The target is a VOC family protein from an unclassified Kitasatospora.

Target sequence: MAILKTYARLWVDSLDEALPLLRTLTGAEPDLRLGFEAVELAAVGDFLVIAGTAGERARYAHATATVVVSDLDELRATLLAAGAVITTPETPAPTGRFLYARHADGAEIEYVEWTAELVRRIVRPAP

Starting minibinder: NFFYFDLDDPDDLRLLILFMQNMILYLQQMLEERGADDPEARKEYQEELKEMKEAYEEAKKKAQ

Predicted starting complex, target first:
């Protein structure tokens, strides 16, 4: 099991308003941009931008990061052995599948296993 | 400048089909979990699921 990417979450009203600064800071264009539920998501460098009204993005406000892992089942077992609580069970998503867990220290994180295709497109090592 | 699916690019079309397939699974789970005790939520997820299945089948036909 490996951590493939770690995203700091940002909550904003408008993705288009937020992106110019992030492009400047990261030197990158968004790797991924999609709608999910009532929000729009964009991955830019090491940031995950969650755009919508405060009400639309409220359900995502409790977790500070999104961490992409190579094996969600092994990650889940490790978390439970360390005393974490699964706060949202494994759930499908366009990118693969995710869960939320609150660590024993109170930190809450979204853990995601991406499809192999998405990993190759975004995380793909040099040939 | 943004990652959007180019339906004439076979790799993008394949990725879009995978996204739709996974979105269908998500909507089915939300219908079960959130729609059981909330008739308005059930109706919304049922409509979204119908629309996504139609888009998925249309995308699969294009990939043939």
């Amino acid at each position: 099991m490996a951590i493939l990417k770690t995203y700091a979450r940002l909550w904003v009203d408008s993705l288009d308003e937020a992106l110019p600064l992030l492009r400047t800071l990261t030197g990158a264009e968004p790797d991924l941009r999609l709608g999910f539920e009532a929000v729009e998501l964009a991955a830019v460098g090491d940031f995950l931008v969650i755009a919508g009204t405060a009400g639309e993005r409220a359900r995502y406000a409790h977790a500070t990061a999104t961490v992409v892992v190579s094996d969600l089942d092994e990650l889940r077992a490790t978390l439970l052995a360390a005393g974490a609580v699964i706060t949202t069970p494994e759930t499908p998503a366009p990118t693969g599948r995710f869960l939320y867990a609150r660590h024993a220290d109170g930190a809450e994180i979204e853990y995601v296993e991406w499809t192999a295709e998405l990993v190759r497109r975004i995380v793909r090592p040099a040939p | 400048n943004f990652f959007y699916f180019d339906l004439d690019d076979p790799d993008d079309l394949r990725l879009l089909i995978l996204f739709m397939q996974n979105m269908i699974l998500y909507l089915q789970q939300m219908l079960e979990e959130r729609g059981a005790d909330d008739p308005e939520a059930r109706k919304e997820y049922q409509e979204e699921l119908k629309e996504m299945k139609e888009a998925y089948e249309e995308a699969k036909k294009k990939a043939q």

All structures and binding effects described here are computed predictions, not measurements, and may be mistaken.

Round 1 makes M23Y, Y26I and R34D in the binder's first helix. M23 packs against target F36 and P94. Y26 lies against target F36, E37, T91 and P92 and hydrogen-bonds to E37, while R34 forms a salt bridge with E37 but sits near the target's like-charged R59. The variant is far inferior to the start by the score, and no reliable complex is predicted. Isoleucine cannot make the tyrosine's hydrogen bond and aspartate would repel E37, so either loss could contribute.

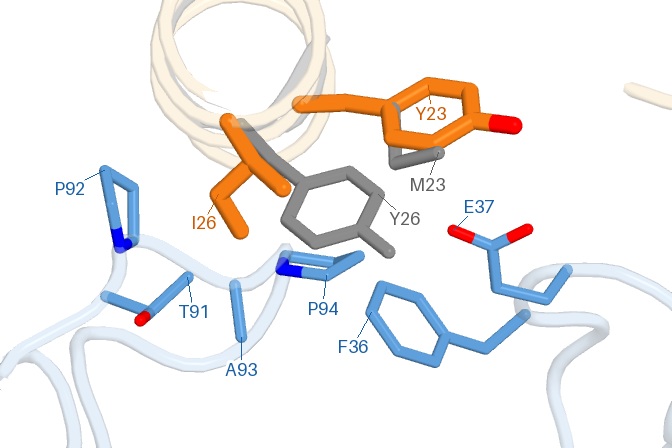
Binder edits Y26I and M23Y overlaid on the earlier pose near target F36, E37 and P94, with old side chains gray, new ones orange and target residues blue. Each close-up shows one of several predicted models, with close polar atoms joined by dashes; the text goes by what most predictions agree on, which may be fewer bonds.

Round 2 combines F2A and Y4W in the binder's strand with L25T in its first helix. F2 grazes target R33, Y4 hydrogen-bonds to it, and L25 rests on target P92. The predicted effect is negative. A2 has no lasting contact, T25 stays on P92, and W4 lies against target L32 and R121, bonding to R121 through the backbone. Binder F19 gains target T95, but binder F3 leaves L32 and binder R14 loses its salt bridge to target E117. These losses may outweigh the gains.

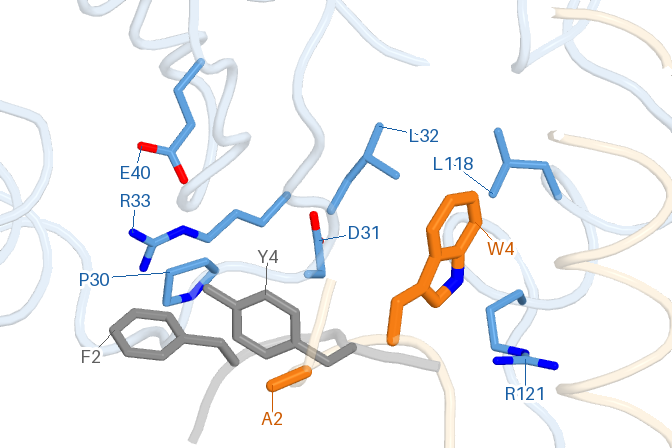
Y4W and F2A beside target L32, R33 and R121.

Round 3 tries L15M, F19Y and N22H along the first helix. L15 packs against target E117 and R121, F19 against target L32, P94 and L118, and N22 both touches P94 and hydrogen-bonds to its backbone. By the score this design is far inferior, and its placement is uncertain. A hydroxyl among nonpolar residues, or a ring replacing a small amide, could disturb the fit around P94.

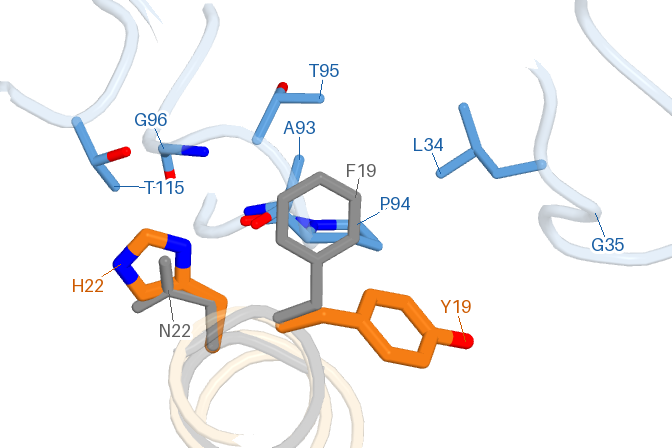
F19Y and N22H overlaid on the earlier pose near target L34, P94 and T95.

Round 4 pairs L15R with L25F, replacing the leucines that meet target E117 and R121 and target P92, respectively. The predicted effect is strongly negative, with no dependable binding position. Arginine might pair with E117, but it would also bring positive charge beside R121, and phenylalanine may be too bulky at P92.

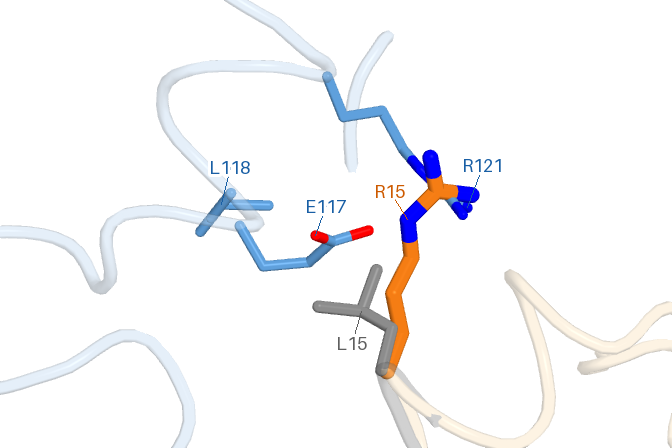
L15R overlaid on the earlier pose beside target E117, L118 and R121.

Round 5 introduces L15I, Y26W and Y45E. L15 sits against target E117 and R121, Y26 spans target F36, E37, T91 and P92, and Y45, in the second helix, just brushes E37. The result is far inferior by the score and yields no trustworthy complex. Tryptophan lacks the hydroxyl suited to E37, and glutamate adds negative charge near that acid, though neither is tested alone.

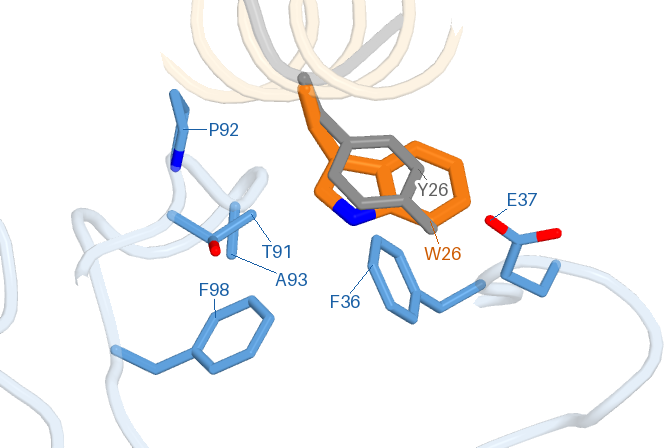
Y26W overlaid on the earlier pose among target F36, E37, T91 and P92.

Round 6 makes F2Y, D12M and Q29E. F2 lightly touches target R33, while in the first helix D12 forms a salt bridge with target R121 and Q29 packs against target T91. The predicted effect is again strongly negative, and the binder's position is unresolved. Methionine cannot keep the salt bridge, which is one plausible cost.

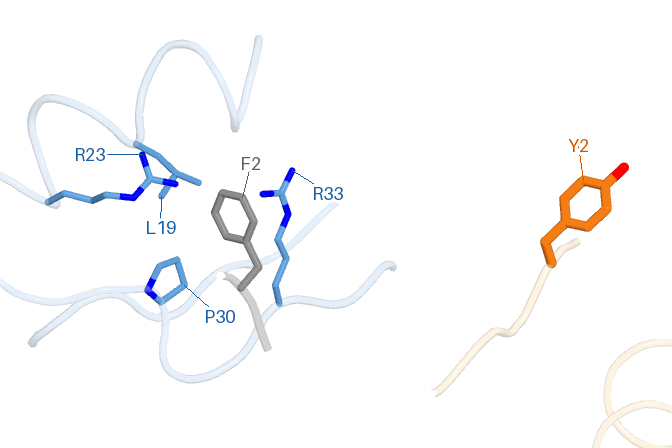
F2Y overlaid on the earlier pose near target P30 and R33.

Round 7 combines N1I, L15W and Y26W. The terminal N1 has no stable target contact, L15 meets target E117 and R121, and Y26 packs and hydrogen-bonds at target E37. This variant proves far inferior by the score, without a credible docked structure. Two large indole rings may be more than these occupied sites can accommodate.

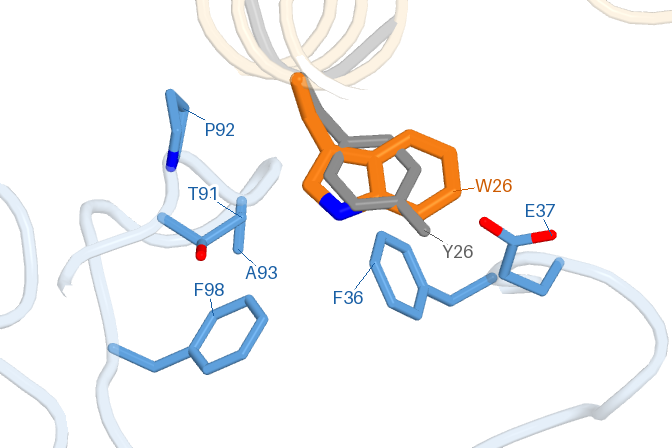
Y26W overlaid on the earlier pose near target F36, E37 and P92.

Round 8 tests F2W, R14Q and Y45N. F2 and Y45 make only glancing contact with target R33 and E37, respectively, and R14, in the first helix, pairs with target E117. The predicted effect is negative by a wide margin, and no pose can be trusted. Neutral glutamine gives up the charge pairing, a possible cause that cannot be separated from the other edits.

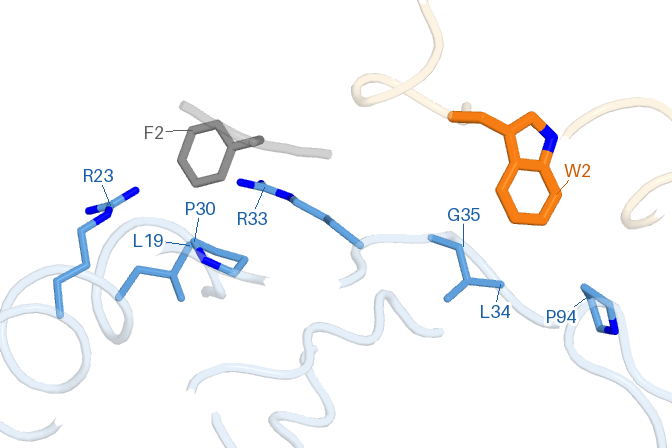
F2W overlaid on the earlier pose near target R33, L34 and G35.

Round 9 joins N1Y, at the uncontacted terminus, with F19E, which replaces the ring lying against target L32, P94 and L118. The design is far inferior by the score. Y1 only skims target G35, and E19 retains just P94. A carboxylate is probably a poor match for this nonpolar patch, because burying it strips away water without supplying an opposite charge.

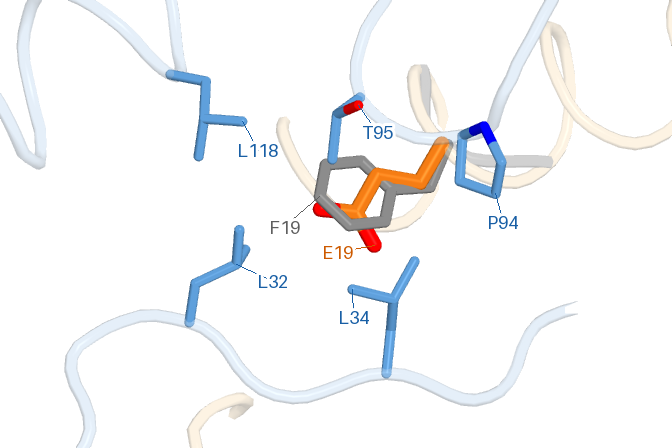
F19E beside target L32, P94 and L118.

Round 10 makes L18I and Q29L in the first helix, where L18 packs against target E117 and Q29 against target T91. The predicted effect is positive, and this design replaces the start as the running best. I18 reaches target T115 as well as E117, L29 lightly touches target T91 and P92, and binder F19 gains target T95. Isoleucine's branch near the backbone may fill the space by T115 more snugly, although the two edits share the credit.

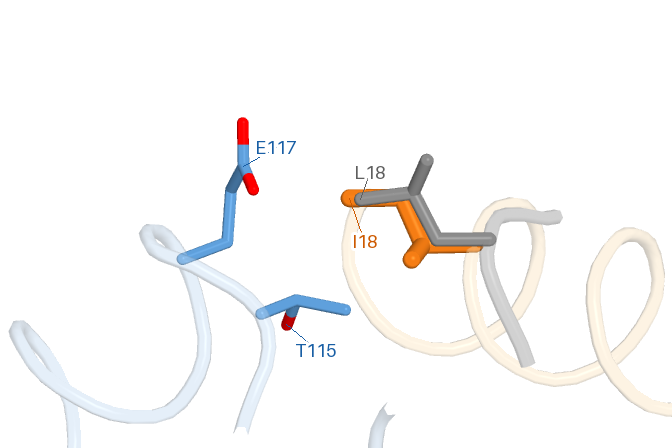
L18I beside target T115 and E117.

Round 11 applies F3L, F19I and L25F. In the running best, the strand residue F3 packs against target L34 and P94, F19 against target L32, L34, P94, T95 and L118, and L25 against target P92. The variant is far inferior by the score, with no reliable placement. Shrinking both rings beside P94 may loosen their shared packing, and L25F could crowd P92.

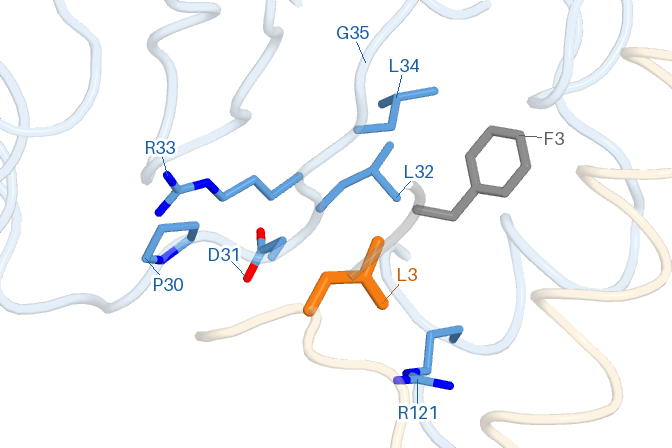
F3L overlaid on the earlier pose near target L32, R33 and L34.

Round 12 pairs F19M, at the ring covering that same target patch, with K50D, at a second-helix position with no lasting target contact. The predicted effect is about neutral, and the running best stands. M19 keeps only target P94, D50 remains uninvolved, and binder Y45 gains a hydrogen bond to target E37. That bond may compensate, but the contacts do not clearly explain why losing so much packing costs so little.

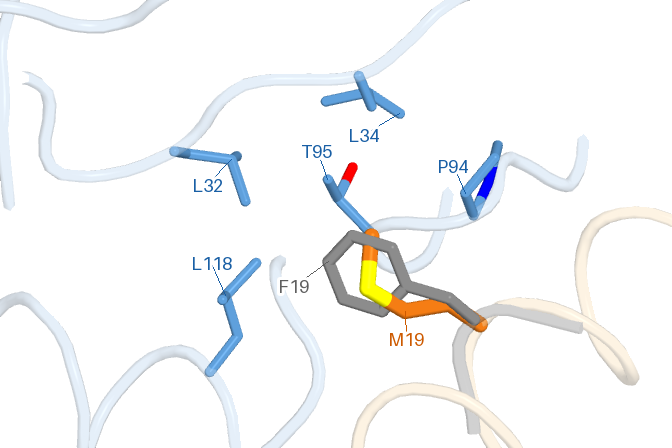
F19M beside target L32, P94 and L118.

Round 13 makes F19L and Y26F, changing the ring on the target's L32, P94 and L118 patch and the tyrosine bonded to target E37. The predicted effect is strongly negative. L19 keeps only P94, and F26 preserves the packing but loses the hydrogen bond. New backbone bonds from binder N1 and F3 to target G35 and R33 do not rescue the design. Since methionine at 19 is tolerated with similarly reduced contact, the missing hydroxyl is a reasonable suspect, though leucine's shape may matter too.

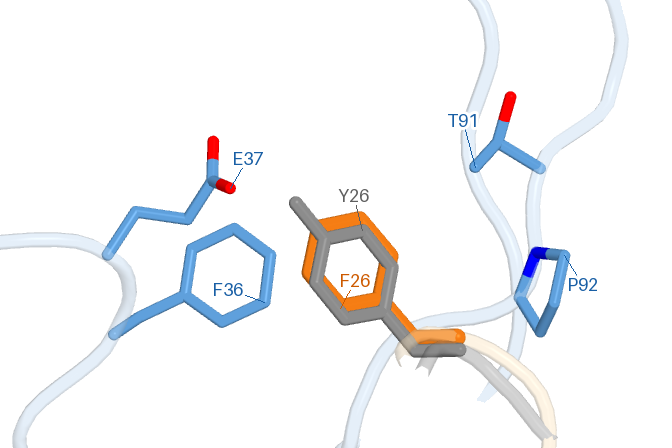
Y26F among target F36, E37, T91 and P92.

Round 14 tries L15E, L25I and L29S. L15 packs against target E117, L118 and R121, L25 rests on target P92, and L29 grazes target T91 and P92. By the score the variant is far inferior, and no convincing complex emerges. Glutamate would sit beside the acidic E117 and remove nonpolar surface, which may outweigh any attraction to R121.

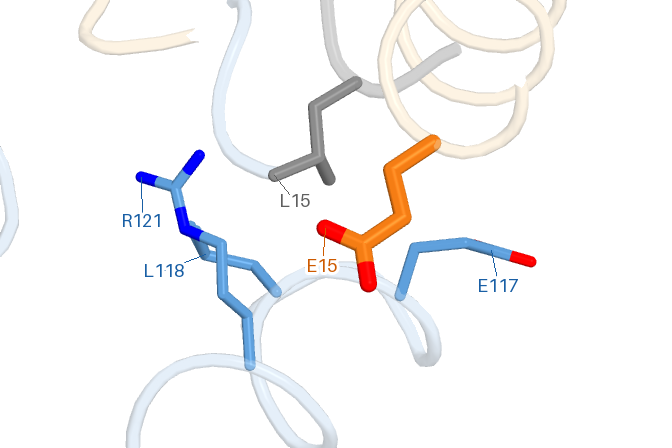
L15E overlaid on the earlier pose beside target E117, L118 and R121.

Round 15 makes L15V and I18V, shortening the side chains that meet target E117, L118 and R121 and target T115 and E117, respectively. The predicted effect is heavily negative. V18 keeps its partners, but V15 touches only E117, while the binder's strand picks up contacts with target P30, R33 and L34. Valine at 15 probably lacks the reach to cover this part of the target's helix.

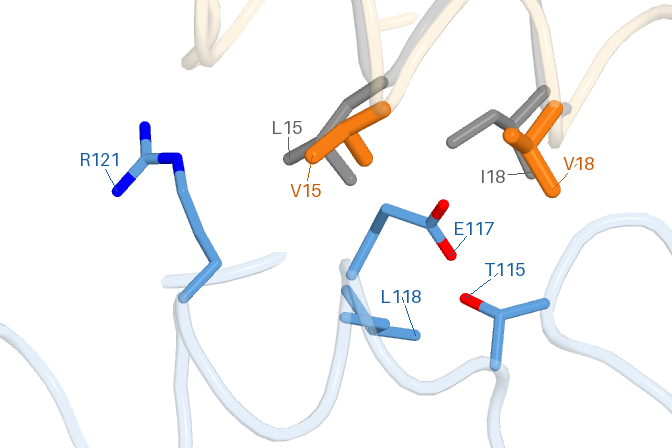
I18V and L15V beside target T115, E117, L118 and R121.

Round 16 combines D12E, M20Q and E44K. D12 forms the salt bridge with target R121, while M20 in the first helix and E44 in the second have no stable target contact. The design is superior by the score and becomes the running best. E12 keeps the bridge, Q20 makes no lasting contact, and K44 forms a new salt bridge with target E37, which binder Y45 now packs against and hydrogen-bonds to. Reversing the charge near E37 is a likely benefit, though no edit is isolated.

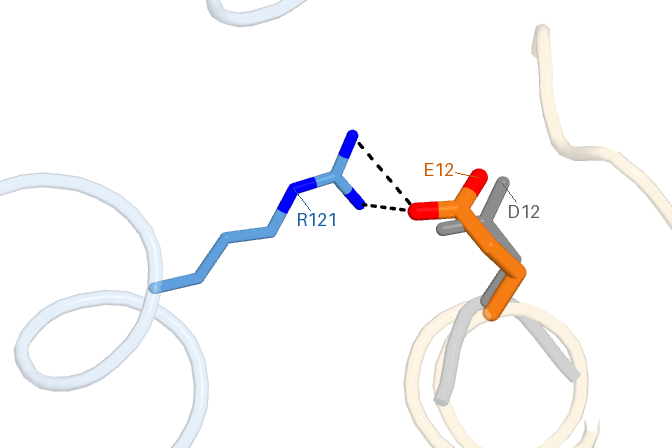
D12E beside target R121.

The overall best carries D12E, L18I, M20Q, Q29L and E44K. It is far superior to the start by the score, and its interface is predicted with confidence.

Final sequence: NFFYFDLDDPDELRLLIIFQQNMILYLQLMLEERGADDPEARKKYQEELKEMKEAYEEAKKKAQ

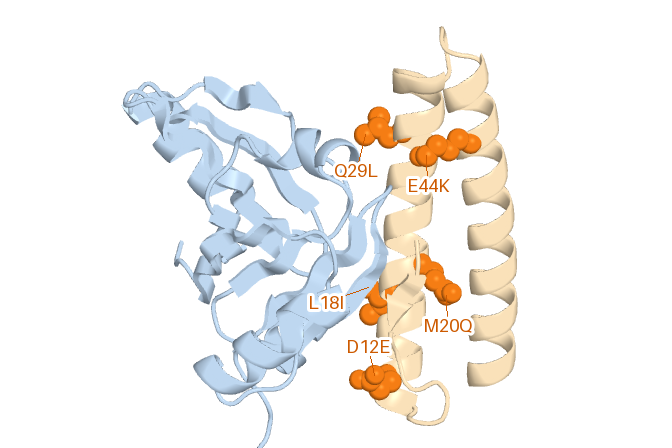
The whole final complex, with the target pale blue, the binder pale orange and side chains that differ from the start as orange spheres.

The predictions favor a binder that lays a short strand along target R33 to G35, with backbone hydrogen bonds from F2 and Y4, and a helix across the target's P92 to T95 loop. Binder F3, F19, M23 and L25 supply nonpolar packing, and N22 supplies an amide for the backbone of target P94. Methionine appears tolerable at 19, at least alongside K50D.

On the target's helix, they favor leucine at binder position 15 and isoleucine at 18, with an acid at 12 for target R121 and arginine at 14 for target E117. Target E37 is best served by hydrogen-bond donors and positive charges, here binder Y26, Y45, R34 and K44. The changes to avoid are replacing L15 or Y26, putting charge at 19, enlarging 25, removing salt bridges and placing acids near target E37, bearing in mind that each is judged only in combination with other edits.